The target was a GIY-YIG domain-containing protein from the Parcubacteria group.

Target sequence: MFFYIYLLRSLRDERFYIGFTTDIGARLEKHNLGKVYWTKRSLPWKLVYYEAYISKMDALTREKQLKRFAKGFAQLRRRLPGTLKLQR

Starting minibinder sequence: QALAAVLVLLFEALRDGRSPRRRLFRRLSPSSRRAIRRFLRRSRVSLRTVLRRLRRAARQGAPLAFHATPDGFQPSFIDADGNLVPLFRR

Modelled complex:
């Protein structure tokens, strides 16, 4: 079983969303069906990055780091230049 | 994509250290085997090299990462300095 941290980019307003899931495809579909409270106002969303972990704890720790530390998220954004640039 | 699933499965097995790579590869579906072989040919990298790099990343506790490009998701790992290092070049 794998645990995923994922990053979505809104195609409507270019907002970012960081999430955790065991099934990226199902979770992205749920977002884009408008069934997730925090993301439904910025539909549609595109998956732009994800990380795969064997340990749930490692994945949750990473999610927390990306959400709480501007350095962690900023560092990630700088490492995805092609995808992020194409979406502006 | 089948390649991403294959790479994650191989990474998990190598981190656990339980299965010989020969046995893992034979357990893959025919479509998964085709995906990894196509990737190896396109990237000019041997399976041995892929497994060595995955094992190194697993030993360092690094996650396997994927980022979107015009050609699809590129597999990478995050090194000790926080850099996103492509698993393969070319």
């Amino acid at each position: 079983m794998f645990f995923y941290i994922y990053l979505l980019r809104s195609l409507r307003d270019e907002r970012f969303y960081i999430g955790f899931t065991t099934d990226i495809g199902a979770r992205l579909e749920k977002h884009n069906l408008g069934k997730v409270y925090w993301t439904k106002r910025s539909l549609p969303w595109k998956l732009v990055y994800y990380e795969a972990y064997i340990s749930k704890m490692d994945a949750l720790t990473r999610e927390k780091q990306l959400k709480r530390f501007a350095k962690g998220f900023a560092q990630l954004r700088r490492r995805l230049p092609g995808t992020l640039k194409l979406q502006r | 994509q089948a390649l991403a699933a294959v790479l994650v499965l191989l990474f998990e097995a190598l981190r656990d250290g339980r299965s010989p790579r020969r046995r893992l590869f034979r357990r893959l579906s025919p479509s998964s085997r085709r995906a990894i072989r196509r990737f190896l040919r396109r990237s000019r990298v041997s399976l041995r090299t892929v497994l060595r790099r995955l094992r190194r990343a697993a030993r360092q506790g690094a996650p396997l990462a994927f980022h979107a490009t015009p050609d699809g998701f590129q597999p990478s790992f995050i090194d000790a300095d926080g850099n996103l290092v492509p698993l393969f070049r070319r």

All structures and binding effects described here were inferred by computation rather than measured.

## Trial 1: Ala68Val

Binder Ala68, in strand 1, lay against target Val48, paired with its backbone, and made a backbone hydrogen bond to target Thr83. Carrying Ala68Val, the binder was predicted to be impaired in binding relative to the baseline (the best design so far, initially the starting sequence). The variant could not be placed reliably on the target. Valine branches close to the backbone and may have crowded the strand pairing. The change was discarded.

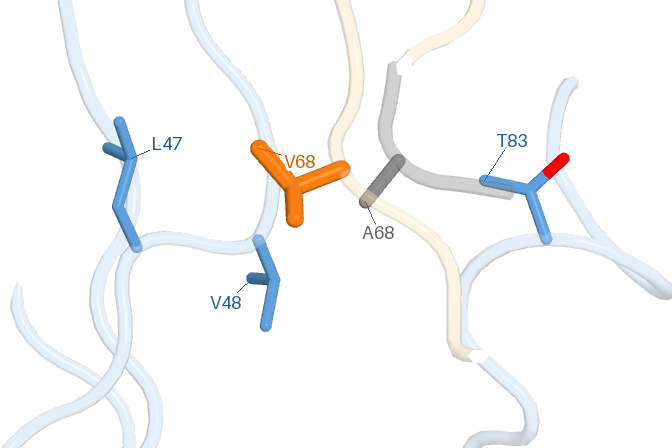
Ala68Val, with the old side chain in gray, the new one in orange, and target Leu47, Val48 and Thr83 in blue. Only one of the repeated predictions is pictured each time, with dashes for its possible hydrogen bonds; only those that persist from model to model count as bonds in the text.

## Trial 2: Glu12Leu/Arg15Pro/Ala68Asp

In binder helix 1, Glu12 touched target Phe2 and Ile54, while Arg15 met target Ile54 and formed a salt bridge with Asp58. Binder Ala68 paired with target Val48. With Glu12Leu/Arg15Pro/Ala68Asp, the binder was expected to bind less avidly than the baseline, which was retained. No dependable complex emerged. A proline in a helix or a charge beside a nonpolar residue could have contributed, but the changes were not separated.

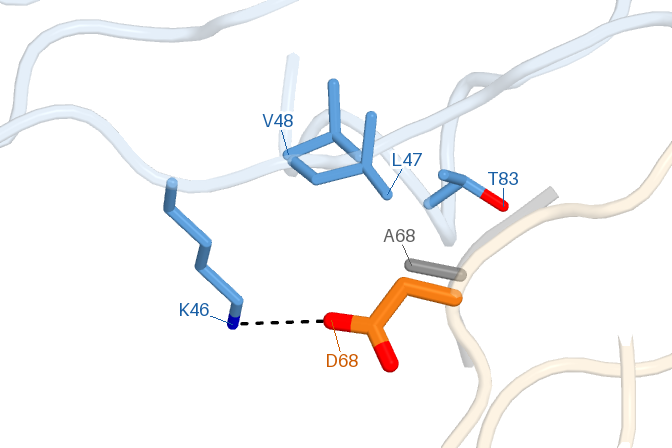
Ala68Asp with target Lys46, Leu47, Val48 and Thr83.

## Trial 3: Leu9Val

Binder Leu9, in helix 1, only grazed target Phe2. In terms of predicted binding, Leu9Val left the binder about on par with the baseline, and it was not adopted. Valine made the same marginal contact, suggesting that little depended on this side chain.

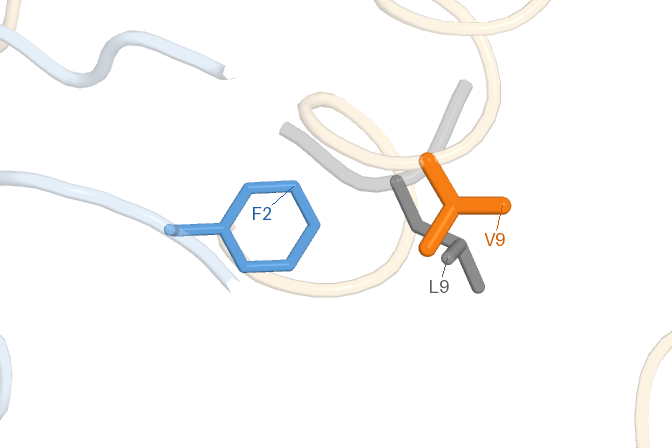
Leu9Val with target Phe2.

## Trial 4: Leu9Ala

Leu9Ala shortened the same binder residue further, at the fringe of target Phe2. Carrying this change, the binder was essentially unchanged in modelled binding, and the baseline stood. Alanine made no persistent contact with the target, so the glancing touch appeared dispensable.

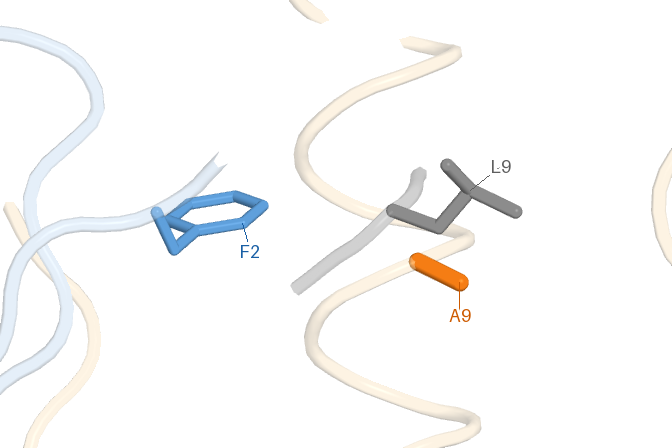
Leu9Ala with target Phe2.

## Trial 5: Pro63Ala/Pro70Leu/Asp81Thr

These changes fell in binder loops, where Pro63 rested on target Tyr53, Pro70 rested on target Leu86, and Asp81 had no consistent partner on the target. With Pro63Ala/Pro70Leu/Asp81Thr, the binder was predicted to bind less avidly than the baseline, and the set was dropped. Its position on the target was uncertain. Losing the prolines may have loosened the loops flanking strand 1, although no single change could be blamed.

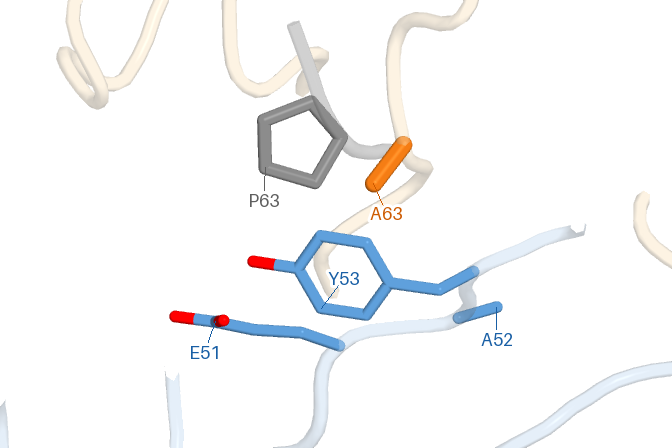
Pro63Ala with target Glu51, Ala52 and Tyr53.

## Trial 6: Leu84Tyr

Binder Leu84, in strand 3, leaned against target Arg79. In terms of computed binding, Leu84Tyr made the binder superior to the baseline, and it was carried forward. Tyrosine kept that contact and also reached target Tyr49, lying against it and forming a hydrogen bond. The gains from its ring and hydroxyl apparently outweighed the loss of hydrogen bonds from binder Ala68 to target Thr83 and from binder Asn83 to target Arg79.

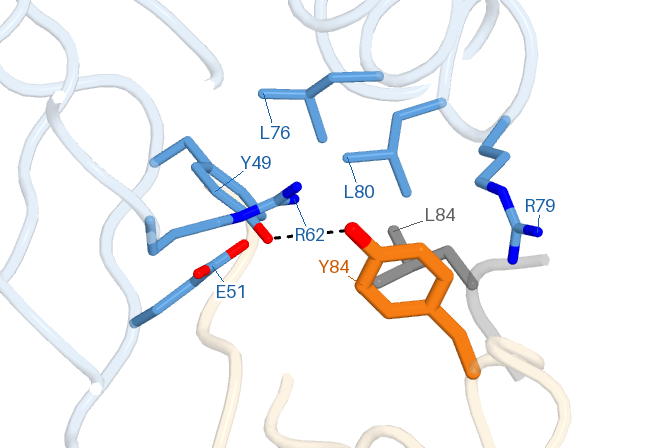
Leu84Tyr with target Tyr49, Glu51, Arg62, Leu76, Arg79 and Leu80.

## Trial 7: Glu12Asp/Pro63Phe/Phe73Tyr

In the new baseline, binder Glu12 touched target Phe2, binder Pro63 touched target Tyr53, and binder Phe73, in strand 2, lay against target Leu47 and Tyr50. Carrying Glu12Asp/Pro63Phe/Phe73Tyr, the binder was severely impaired in predicted binding, and the set was rejected. No reliable arrangement was found, leaving the cause unresolved among a shorter acid, a bulkier loop residue and a hydroxyl added to a largely nonpolar contact.

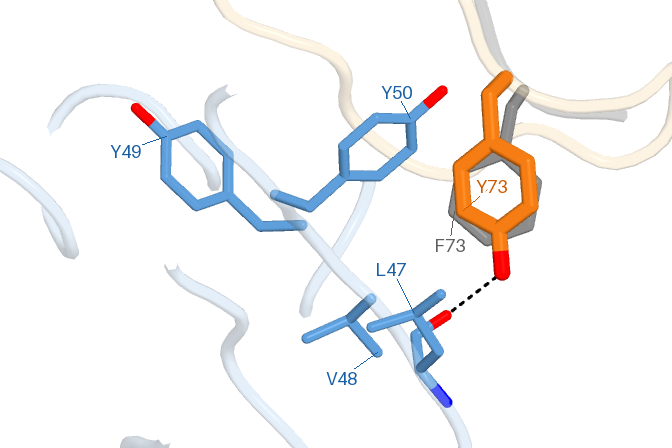
Phe73Tyr with target Leu47, Val48, Tyr49 and Tyr50.

## Trial 8: Tyr84Met

Binder Tyr84 contacted target Tyr49 and Arg79 and was hydrogen-bonded to the former. With Tyr84Met, the binder was expected to bind far less avidly than the baseline, so tyrosine stayed. Methionine still touched both target residues but lacked the hydrogen bond. Together with the original leucine, this suggested that nonpolar contact alone could not replace the hydroxyl, the rigid ring, or both.

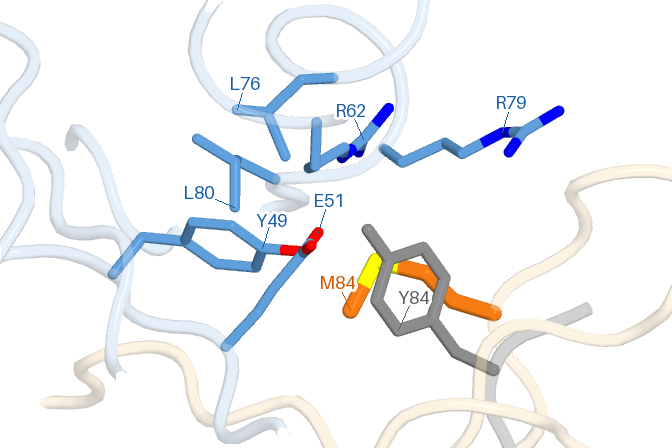
Tyr84Met with target Tyr49, Glu51, Arg62, Leu76, Arg79 and Leu80.

## Trial 9: Glu12Ile

Binder Glu12 lay against the ring of target Phe2. In terms of modelled binding, Glu12Ile made the binder far inferior to the baseline, and it was discarded. The complex was too uncertain for its contacts to explain the loss. Isoleucine, branched near the backbone, may have fitted poorly between the helix and the target.

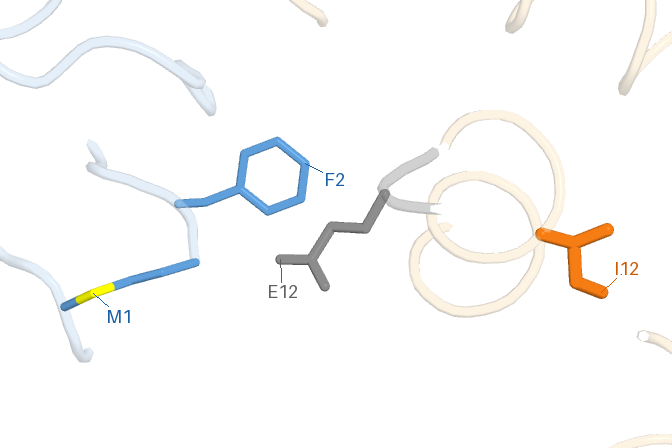
Glu12Ile, laid onto the earlier design's pose, with target Met1 and Phe2.

## Trial 10: Ala65Arg

Binder Ala65, in strand 1, sat against target Tyr49. Carrying Ala65Arg, the binder was predicted to be impaired relative to the baseline, and alanine was kept. Arginine nevertheless touched target Tyr49 and Glu51, forming a hydrogen bond with the first and a salt bridge with the second. Binder Ala4 and Phe73 also gained contact with target Tyr50 and Val48, respectively. However, the new positive charge lay close to target Arg62, and repulsion may have outweighed these additions.

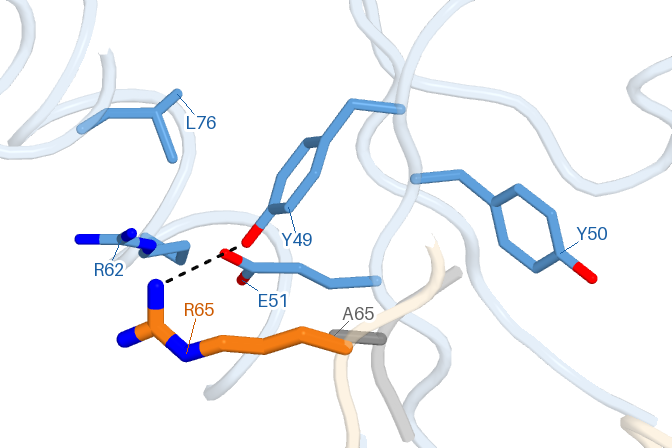
Ala65Arg with target Tyr49, Tyr50, Glu51, Arg62 and Leu76.

## Trial 11: His67Met

Binder His67, in strand 1, contacted the target's helical residues Leu80 and Thr83. With His67Met, the binder was expected to bind much less avidly than the baseline, which remained in place. No trustworthy binding mode was obtained. One possibility was that this site preferred a side chain with polar, hydrogen-bonding groups.

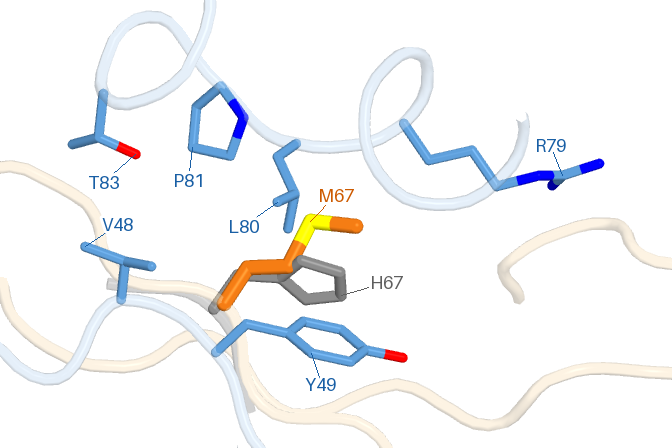
His67Met with target Val48, Tyr49, Arg79, Leu80, Pro81 and Thr83.

## Trial 12: Phe66Trp

Binder Phe66, in the middle of strand 1, rested on target Tyr50 and paired with its backbone. In terms of predicted binding, Phe66Trp made the binder greatly inferior to the baseline, and it was rejected. The variant's placement could not be established. The larger indole ring may have been hard to accommodate without pushing the paired strands apart.

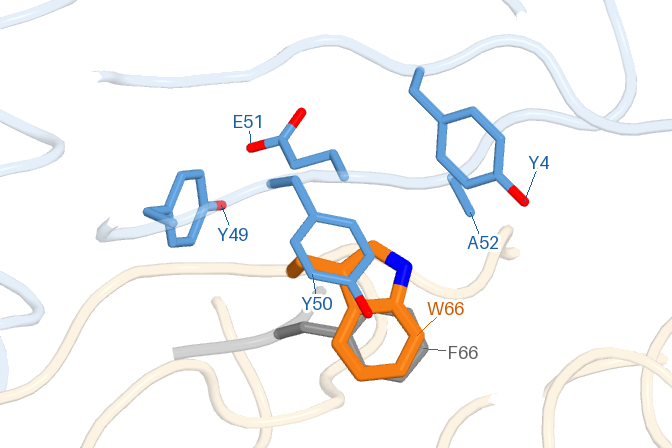
Phe66Trp, laid onto the earlier design's pose, with target Tyr4, Tyr49, Tyr50, Glu51 and Ala52.

## Trial 13: Glu12Leu/Ala65Arg/Ala68Glu

Binder Glu12, Ala65 and Ala68 touched target Phe2, Tyr49 and Val48, respectively, the last also through backbone pairing. Carrying Glu12Leu/Ala65Arg/Ala68Glu, the binder was severely impaired in computed binding, and the baseline was kept. No reliable contacts could be assigned. Ala65Arg had been unfavorable alone, and either an acid beside target Val48 or the change in helix 1 could have added to the penalty.

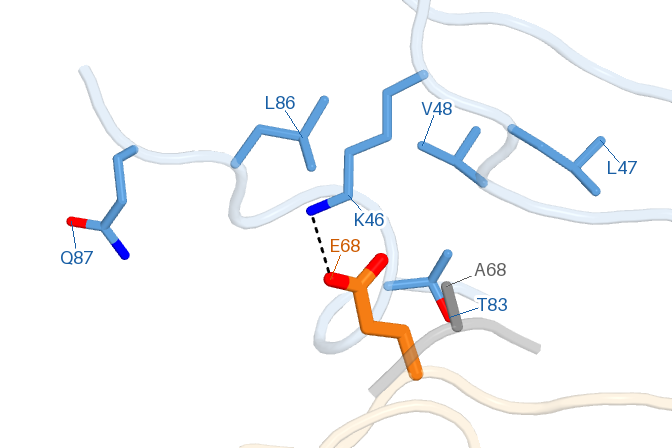
Ala68Glu with target Lys46, Leu47, Val48, Thr83, Leu86 and Gln87.

## Trial 14: Val8Leu

Binder Val8, in helix 1, touched target Phe2. With Val8Leu, the binder was predicted to bind more avidly than the baseline, and the change was carried forward alongside Leu84Tyr. Leucine kept its contact with target Phe2 and extended to Tyr4. The longer side chain probably covered this aromatic patch more fully, and leucine also generally suits a helix better than valine.

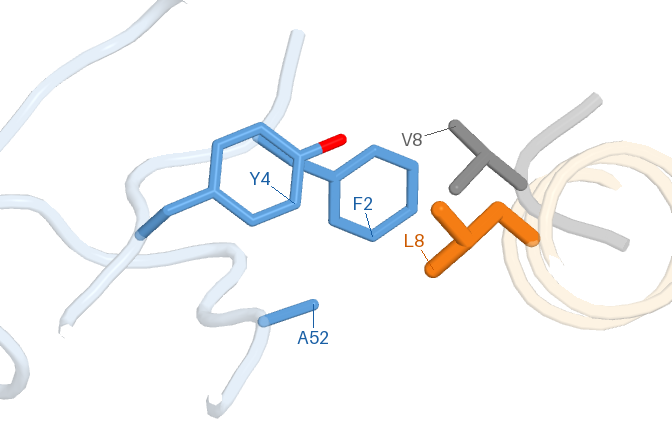
Val8Leu with target Phe2, Tyr4 and Ala52.

## Trial 15: His67Gln/Ala68Leu/Phe73Trp

In this baseline, binder His67 touched target Tyr49, binder Ala68 paired with and lay against target Val48, and binder Phe73 covered target Leu47, Val48 and Tyr50. In terms of modelled binding, His67Gln/Ala68Leu/Phe73Trp made the binder superior to the baseline, and all three changes were adopted.

Binder Gln67 touched target Tyr49 and Leu80 and hydrogen-bonded to the backbone of target Arg79. Binder Leu68 preserved the contacts with target Val48, reached Leu86 and regained the backbone hydrogen bond to Thr83. Binder Trp73 spanned target Leu47 through Tyr50, while binder Pro70 settled against target Gly82 and Leu86. Fuller coverage of the target's strand and adjoining helix plausibly explained the gain, but no change could be credited individually. Leucine branches farther from the backbone than valine, which might reconcile this result with Ala68Val, although the surrounding sequence also differed.

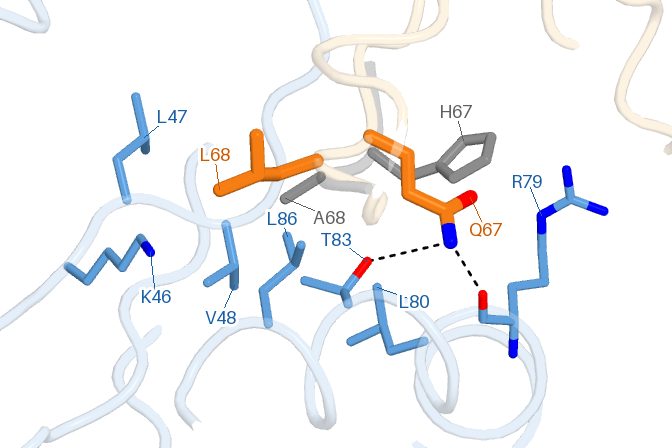
His67Gln/Ala68Leu with target Lys46, Leu47, Val48, Arg79, Leu80, Thr83 and Leu86.

## Trial 16: Glu12Ala

Binder Glu12 now hydrogen-bonded to the backbone of target Met1 as well as touching target Phe2. Carrying Glu12Ala, the binder was about unchanged from the baseline in predicted binding, and glutamate was retained. Alanine kept the contact with Phe2 but lost the hydrogen bond, which apparently mattered little. The earlier loss with isoleucine was therefore more likely due to shape than to removal of the charge.

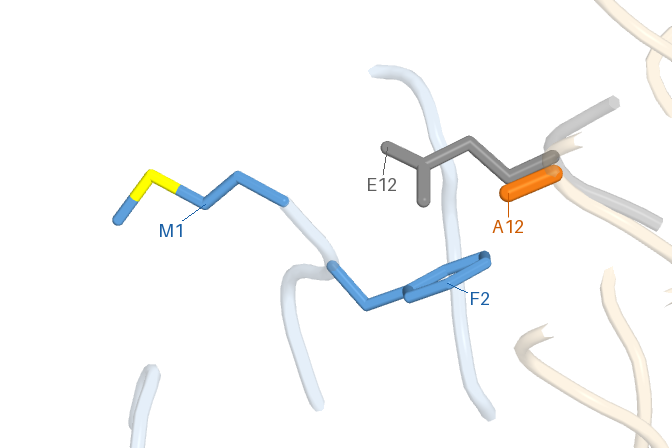
Glu12Ala with target Met1 and Phe2.

## Resulting design and target preferences

The best design overall carried Val8Leu/His67Gln/Ala68Leu/Phe73Trp/Leu84Tyr. It was predicted to bind far better than the starting design, and its interface was modelled with confidence.

Final sequence: QALAAVLLLLFEALRDGRSPRRRLFRRLSPSSRRAIRRFLRRSRVSLRTVLRRLRRAARQGAPLAFQLTPDGWQPSFIDADGNYVPLFRR

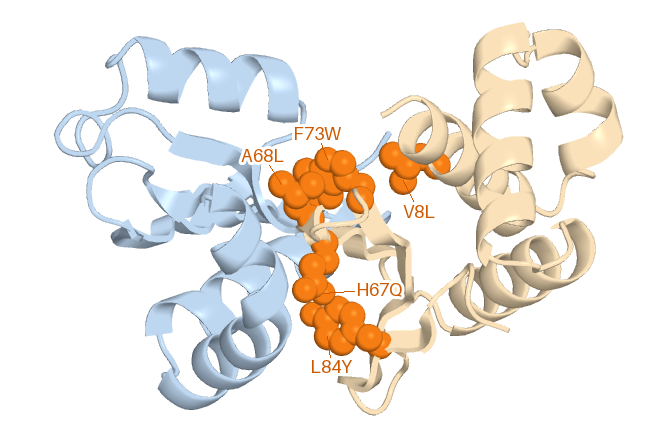
The whole final complex, with the target in pale blue, the binder in pale orange, and side chains that differ from the start as orange spheres.

The predictions favored a binder that extended the target's sheet, pairing the backbones of binder residues 64, 66 and 68 with target Ala52, Tyr50 and Val48. Along that strand they preferred a small alanine at 65 and phenylalanine at 66. Single changes supported tyrosine at binder position 84, lying against target Tyr49 and Arg79 with a hydrogen bond to the former, and leucine at binder position 8, covering target Phe2 and Tyr4. A polar glutamine at 67, a nonpolar leucine at 68 and a broad tryptophan at 73 were supported only as a group. Binder Phe11 and Arg15 against target Ile54, binder Ile78 against target Glu51, and the binder's loop prolines 63 and 70 also lined the interface, though none was varied alone. Binder positions 9 and 12 tolerated alanine.

The predictions disfavored side chains branched near the backbone at binder positions 12 (isoleucine) and 68 (valine), tryptophan at 66, methionine at 67 or 84, and arginine at 65, near target Arg62. Acids at 68, proline at 15 and replacement of the loop prolines appeared only in unfavorable combinations, so the case against each was less certain.